Biochemist: The target is a 4Fe-4S dicluster domain-containing protein from Chloroflexota: MQKQEEASMTCNDTRGPSITKLAPAKGRLVFDPQSCRTCRVCELVCSIFHEGVASPGLARLNIHFYEFEPENPVSATICHQCEDAPCIAACPADAMTREPDTGAVIILDHLCVGCMECRDACEWGVPKLHPALNIAIKCDLCSSRAGGPVCVEFCPVSGLALRYESEYYGQGRTHE

The starting binder is a nanobody: EVQLVESGGGLVQAGGSLRLSCVASGITLSGRALAWYRQPPGNERDWVATIYKDKTKYADSVKGRFTVSRDNAKNTLYLQMNSLEPEDTATYYCWDRKERIWGQGTLVTVSS

Folding the sequences together gives this model.
């Protein structure tokens, strides 16, 4: 009869030690290298929105061009908003969580110690170190922005090279 | 059997110092992510500081005044609190991320 549920009337911080599992992201960024024109506007607007400066090093996605690789000259480093989110599991400071409305994986700056375990756990190495703040940064789908991902909005080939695709996580997925 | 026990709290005048200790049993603290939290009277538990390997992070309200450290030989986490203010009055808890457990807490009262 004694259960141990008396957890804590005092612990109502969802980032804290008792974080309940949150729903996965409702969508993610999708990149088509064949349609990308390598203008890097997406990096510019991303860093301006998040940091107030235009800087590829502070952008939370990056476009890579390899002019001597004609078969695959373009690639991107972009967070996949994984359902399993190994970056969350790897964070020793519980600084990584999901934004409640969008499900986007986000990093809480005030808790992040800058250890980069999240980058090592990420299959694509997406999180990067902010050089001035010594915290990890990554794409959060612009979850605080009413218009959604700014990179998609300003891509000249929006809908082709870079787009936001909703994923259905409800029960009874049709393609299963 | 995994247990954290805080100690070192007490009554101190504003401007004073205290050192809190958290002794672990059933686990080895080396290499673990550990934190201090505090719960002011009648309020929610607030994060104070975190230590992971050689990295530390502090809440803005305590930065520069508090120092978190770990003595692996004694299996003990410390919080050195300097320049204490009445707003620092709280019950202080240590936290082990891996086991997700709290200690019982130690009360710090800062009088003006």
């Amino acid at each position: 009869m004694q259960k141990q549920e008396e957890a804590s009337m005092t612990c109502n911080d969802t980032r804290g030690p008792s974080i309940t599992k949150l729903a996965p992201a409702k969508g993610r960024l999708v990149f088509d290298p064949q349609s990308c024109r390598t203008c890097r506007v997406c990096e510019l607007v991303c860093s301006i929105f998040h940091e107030g400066v235009a800087s590829p090093g502070l952008a939370r996605l990056n476009i890579h061009f390899y002019e001597f690789e004609p078969e695959n000259p373009v690639s991107a480093t972009i967070c996949h908003q994984c359902e399993d989110a190994p970056c969350i599991a790897a964070c020793p400071a519980d600084a990584m969580t999901r934004e409640p409305d969008t499900g986007a994986v986000i990093i809480l700056d005030h808790l992040c110690v800058g250890c980069m375990e999240c980058r090592d756990a990420c299959e694509w190495g997406v999180p990067k170190l902010h050089p001035a703040l010594n915290i990890a940064i990554k794409c959060d789908l612009c979850s605080s922005r009413a218009g959604g991902p700014v990179c998609v909005e300003f891509c000249p080939v929006s809908g082709l090279a870079l787009r936001y695709e909703s994923e259905y996580y409800g029960q009874g997925r049709t393609h299963e | 059997e995994v247990q954290l026990v805080e100690s070192g709290g007490g009554l101190v005048q504003a401007g004073g110092s205290l050192r809190l200790s958290c002794v672990a049993s059933g686990i080895t603290l080396s290499g673990r992510a550990l934190a201090w939290y505090r719960q002011p009277p009648g309020n929610e538990r607030d994060w104070v500081a975190t230590i992971y390997k050689d990295k530390t992070k502090y809440a803005d309200s305590v930065k520069g005044r508090f120092t978190v450290s770990r003595d692996n030989a004694k299996n003990t986490l410390y919080l050195q609190m300097n320049s204490l203010e009445p707003e620092d009055t709280a019950t202080y808890y240590c936290w082990d991320r891996k086991e997700r457990i709290w200690g019982q807490g130690t009360l710090v009262t800062v009088s003006s």

How does it sit, numbering each chain sequentially?

Structural biologist: All structures and binding effects here are predicted, not measured. The binder's CDR2 lies along target residues His110 to Glu117, its Ala33 and Tyr52 meet target Pro92, and its CDR3 reaches target Pro17 and Asp94.

Biochemist: Binder Ala33 touches target Pro92; binder Tyr52 touches target Pro92 and Cys115 and hydrogen-bonds to Glu117. True or false: A33G with Y52F strengthens binding.

Structural biologist: False; predicted binding gets much weaker. No reliable pose emerges. Losing a methyl and a hydroxyl may be more than this starting interface tolerates.

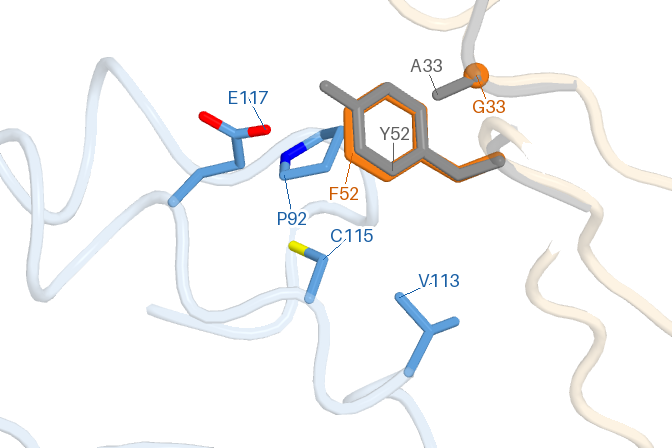
A33G and Y52F near target Pro92 and Glu117, with old side chains gray, new ones orange and target residues blue. Throughout, dashed lines are the polar contacts of just the one model drawn; the discussion ignores those that don't recur across predictions.

Biochemist: Binder Trp95 rests on target Pro17. Does binding rise after W95F with Y52N?

Structural biologist: No, it is predicted to fall sharply. The placement becomes uncertain, perhaps because smaller side chains cover the target's prolines poorly.

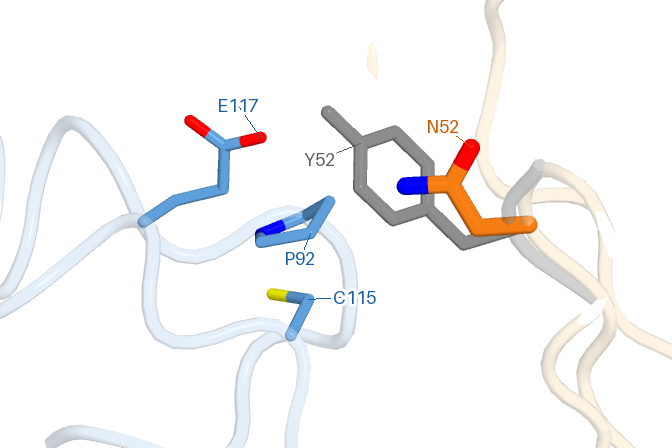
Y52N near target Pro92, Cys115 and Glu117.

Biochemist: Binder Arg97 and Arg100 both form salt bridges with target Asp94, and hydrogen-bond to target Cys91 and Pro17, respectively. What do R97Y and R100K do to the interaction?

Structural biologist: They tighten it in the model, making this the current lead. The pose shifts: Tyr97 lies against target Pro92, Ala93 and Asp94, while Lys100 keeps the salt bridge, touches target Ile19 and bonds backbone to backbone with target Gly16. Binder Trp102 gains a backbone bond to target Thr14, though CDR2 loses some packing. An aromatic ring may suit the proline-bearing loop, but neither mutation is isolated.

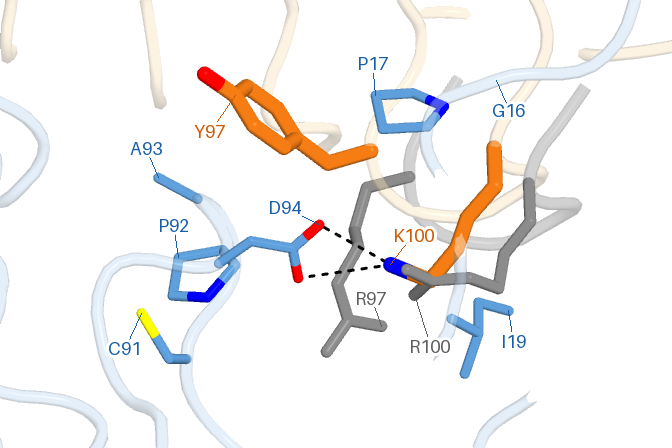
R97Y and R100K near target Gly16, Pro92 and Asp94.

Biochemist: Binder Trp95 now covers target Gly16 and Pro17, and Tyr97 that loop. Is W95Y with Y97R an upgrade or a downgrade?

Structural biologist: A large predicted downgrade. Tyr95 makes no stable contact, Arg97 misses target Pro92, and binder Lys100 loses its salt bridge, suggesting a weaker hold on both target loops.

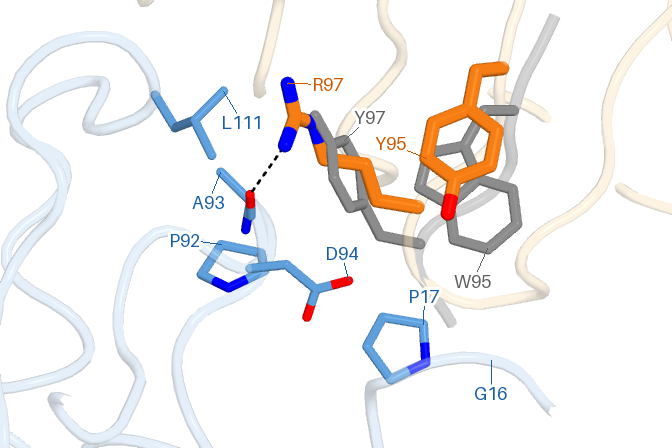
W95Y and Y97R near target Pro17, Pro92 and Asp94.

Biochemist: Binder Lys53 pairs with target Glu117. True or false: K53V with W95R strengthens binding.

Structural biologist: False; computed binding gets far weaker, with no dependable pose. Removing a charge pair and an aromatic surface together is the likely cost.

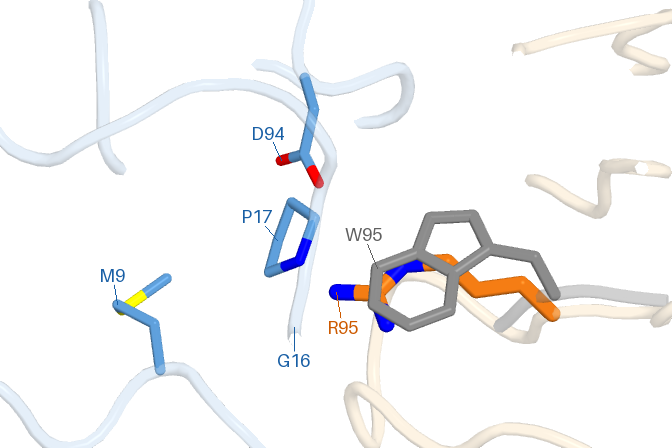
W95R near target Gly16, Pro17 and Asp94.

Biochemist: Does binding rise after A33V and K53N, which alter contacts with target Pro92 and Glu117?

Structural biologist: No, it falls steeply in the prediction, and the pose is unresolved. Valine may crowd the proline, and asparagine cannot form a salt bridge.

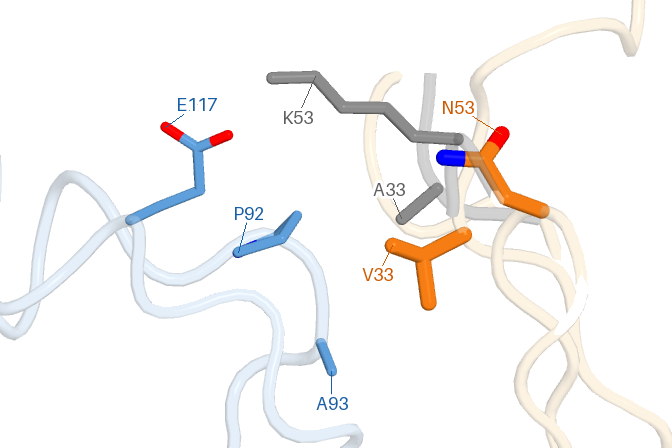
A33V and K53N near target Pro92 and Glu117.

Biochemist: What do A33N and W95Y do, at the positions facing target Pro92 and Pro17?

Structural biologist: They greatly loosen the modelled interaction, leaving no trustworthy placement. Asparagine may fit poorly in alanine's space, and tyrosine offers less surface than tryptophan.

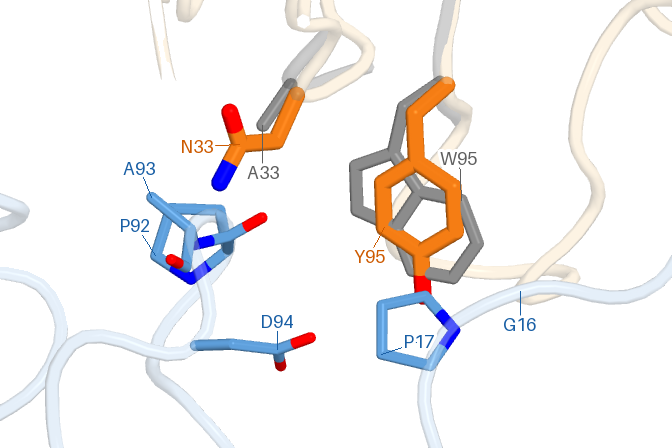
A33N and W95Y near target Pro92 and Pro17.

Biochemist: Binder Thr50 contacts target Val113, and binder Ile101 grazes target Thr14 to Gly16. Is T50V with I101S an upgrade or a downgrade?

Structural biologist: A predicted downgrade. Val50 only brushes target Ala93, Leu111 and Val113, and Ser101 has no lasting contact. Binder Lys55 regains packing, but the backbone bonds to target Thr14 and Gly16 disappear, which probably matters more.

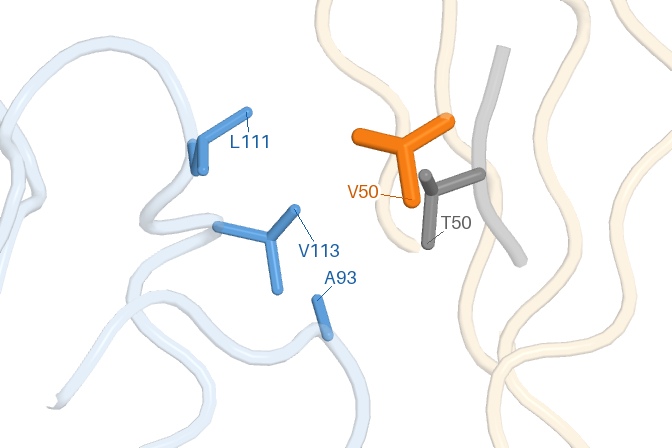
T50V near target Ala93, Leu111 and Val113.

Biochemist: Binder Thr50 and Tyr52 both touch target Val113 in the current lead. True or false: T50I with Y52R strengthens binding.

Structural biologist: False; binding is expected to be much weaker, and no clear pose forms. Extra bulk and a lost ring could spoil the fit, even with target Glu117 near the arginine.

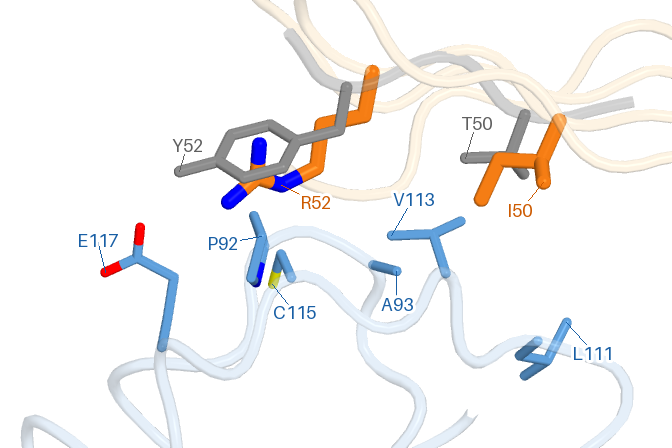
T50I and Y52R near target Val113 and Glu117.

Biochemist: Does binding rise after A33L and W95L, again opposite target Pro92 and Pro17?

Structural biologist: No, predicted binding falls a long way. Without a credible pose, I can only infer that hydrophobicity cannot substitute for shape here.

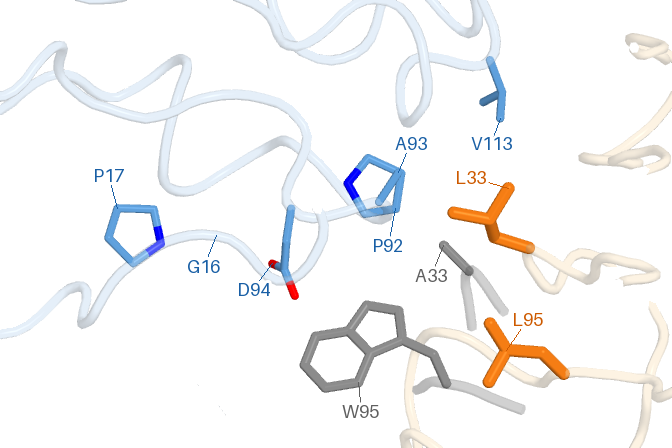
A33L and W95L near target Pro92 and Pro17.

Biochemist: In the current lead, Ala33 still meets target Pro92 and Tyr52 still bonds to target Glu117. What do A33G and Y52F do now?

Structural biologist: Nothing notable; the predicted interaction holds, and the lead stays. Gly33 skims target Pro92, while Phe52 contacts target Pro92, Cys115 and Glu117 without the hydrogen bond. The revised CDR3 apparently cushions losses that the starting design cannot absorb.

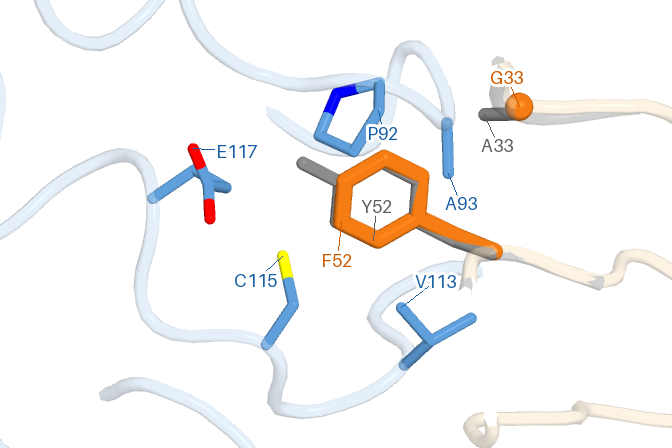
A33G and Y52F near target Pro92, Cys115 and Glu117.

Biochemist: Binder Lys100 pairs with target Asp94, and Tyr52 spans target Pro92 and Glu117. Is Y52H with K100L an upgrade or a downgrade?

Structural biologist: A severe computed downgrade, without a settled pose. Shrinking the ring while removing a positive charge plausibly weakens both sites.

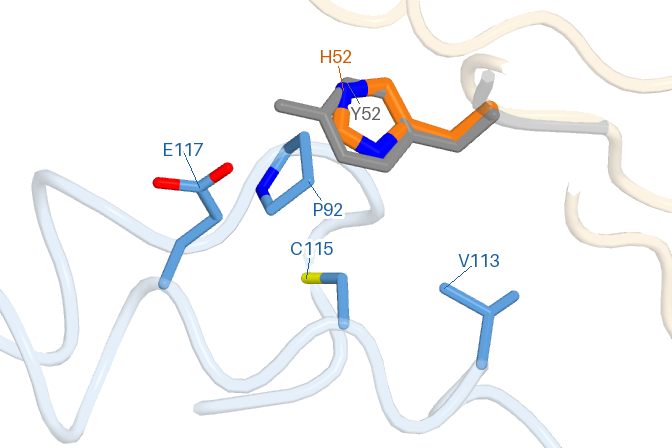
Y52H near target Pro92, Val113 and Glu117.

Biochemist: Binder Lys55 leans on target Val113, and Tyr97 on target Pro92 to Asp94. True or false: K55P with Y97S strengthens binding.

Structural biologist: False; modelled binding gets weaker. The binder sits differently, with Pro55 making no consistent contact and Ser97 touching target Pro92 and Glu117. The longer side chains may have helped set the orientation.

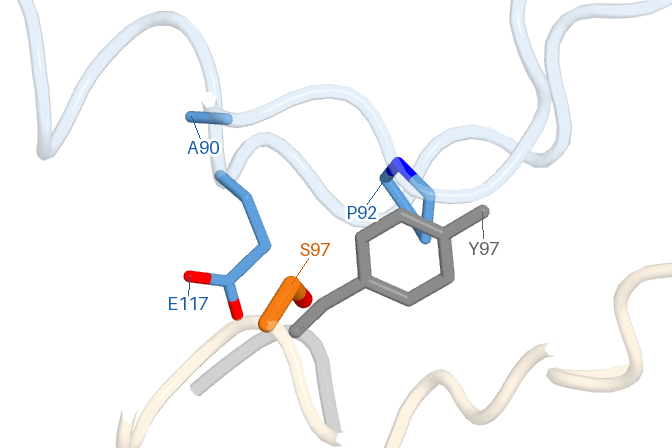
Y97S near target Ala90, Pro92 and Glu117.

Biochemist: At those same contacts, does binding rise after K55A and Y97R?

Structural biologist: No, it is predicted to fall heavily, with no convincing arrangement. Losing both lysine's reach and tyrosine's flat face may explain it.

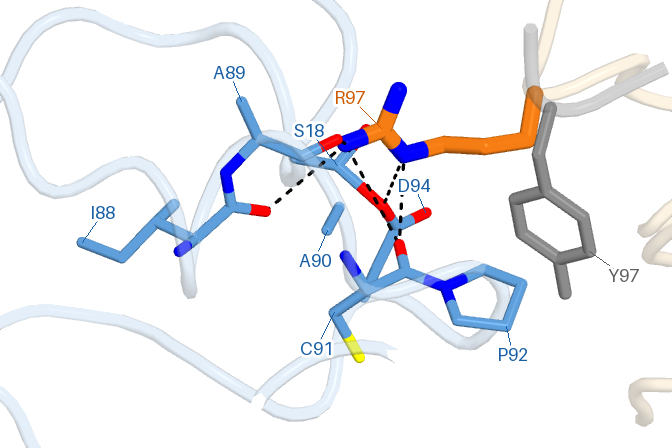
Y97R near target Cys91, Pro92 and Asp94.

Biochemist: Binder Leu34 has no regular target contact, while Lys100 engages target Gly16, Ile19 and Asp94. What do L34N and K100R do?

Structural biologist: They tighten the predicted interaction, and both carry forward. Arg100 keeps those contacts and adds a hydrogen bond to target Pro17's backbone, although binder Trp102 leaves that proline. Arginine's extra donors may help. Asn34 stays off the target, so contacts cannot explain any share it has.

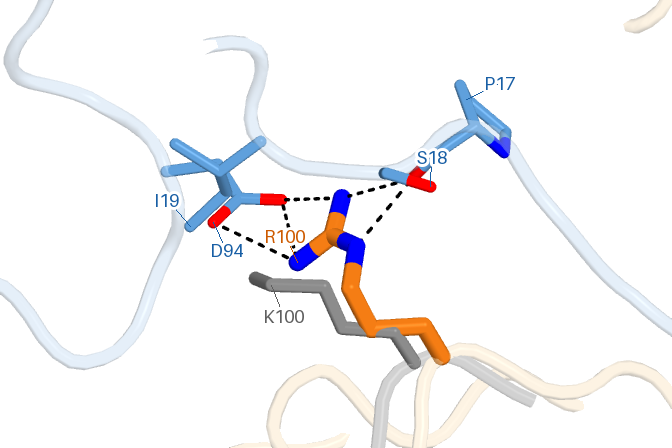
K100R near target Pro17, Ile19 and Asp94.

Biochemist: Binder Ala33 sits against target Pro92, and binder Tyr58 has no persistent target contact. Is A33S with Y58F an upgrade or a downgrade?

Structural biologist: A predicted upgrade, and it becomes the current lead. Ser33 keeps the packing and hydrogen-bonds to target Pro92's backbone. Binder Lys55 regains target Gly114 and Cys115, while binder Trp47 loses target His110. Serine seems small enough to add a bond without crowding, though Phe58, still off the interface, could contribute indirectly.

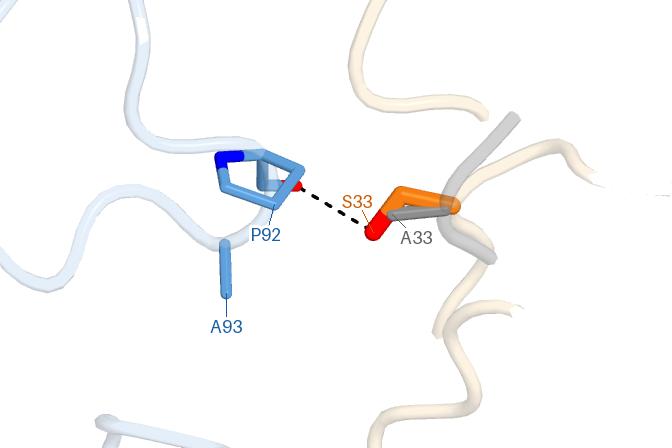
A33S near target Pro92 and Ala93.

Biochemist: Binder Arg100 bonds to target Gly16, Pro17 and Asp94, and binder Ile101 now rests on target Thr14 and Arg15. True or false: R100Q with I101Y strengthens binding.

Structural biologist: False; predicted binding gets weaker. Gln100 merely grazes target Ser18 and Asp94, Tyr101 finds no stable partner, and binder Trp102 loses its bond to target Thr14. Losing both charge and packing probably loosens this end of CDR3.

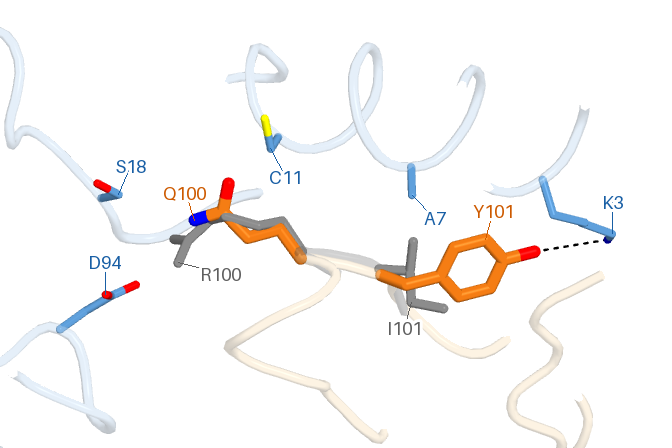
R100Q and I101Y near target Ser18 and Asp94.

Biochemist: Which design is best overall?

Structural biologist: The one carrying A33S, L34N, Y58F and R97Y, with Arg100 restored, is predicted to bind far better than the start: EVQLVESGGGLVQAGGSLRLSCVASGITLSGRSNAWYRQPPGNERDWVATIYKDKTKFADSVKGRFTVSRDNAKNTLYLQMNSLEPEDTATYYCWDYKERIWGQGTLVTVSS

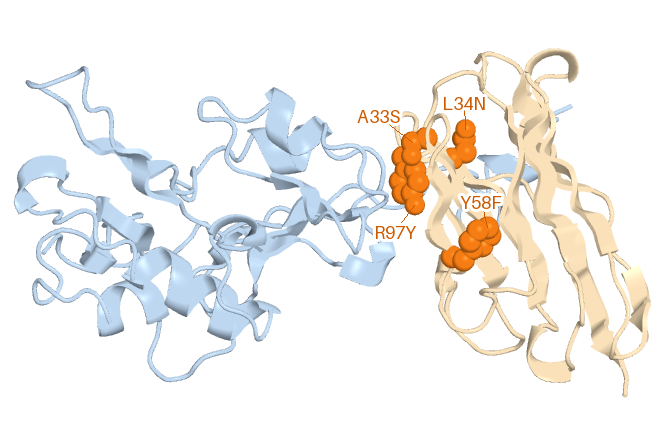
The final complex, with the target pale blue, the binder pale orange and side chains that differ from the start as orange spheres.

Biochemist: What does this target want from a binder?

Structural biologist: The predictions favor surrounding target Pro92 with a small hydrogen-bonding residue, binder Ser33, and aromatic rings, binder Tyr52 and Tyr97. They favor positive partners for the target's acids: binder Arg100 for Asp94 and binder Lys53 for Glu117. Binder Trp95, Ile101 and Trp102 hold the target's Thr14 to Gly16 stretch through packing and backbone bonding, while binder Thr50, Lys55 and Lys57 line the region around target Val113.

They disfavor residues larger than serine at binder position 33, replacing Trp95, giving up the six-membered rings at 52 and 97, and neutralizing 53 or 100. Every mutation comes paired with another, so these individual preferences remain inferences.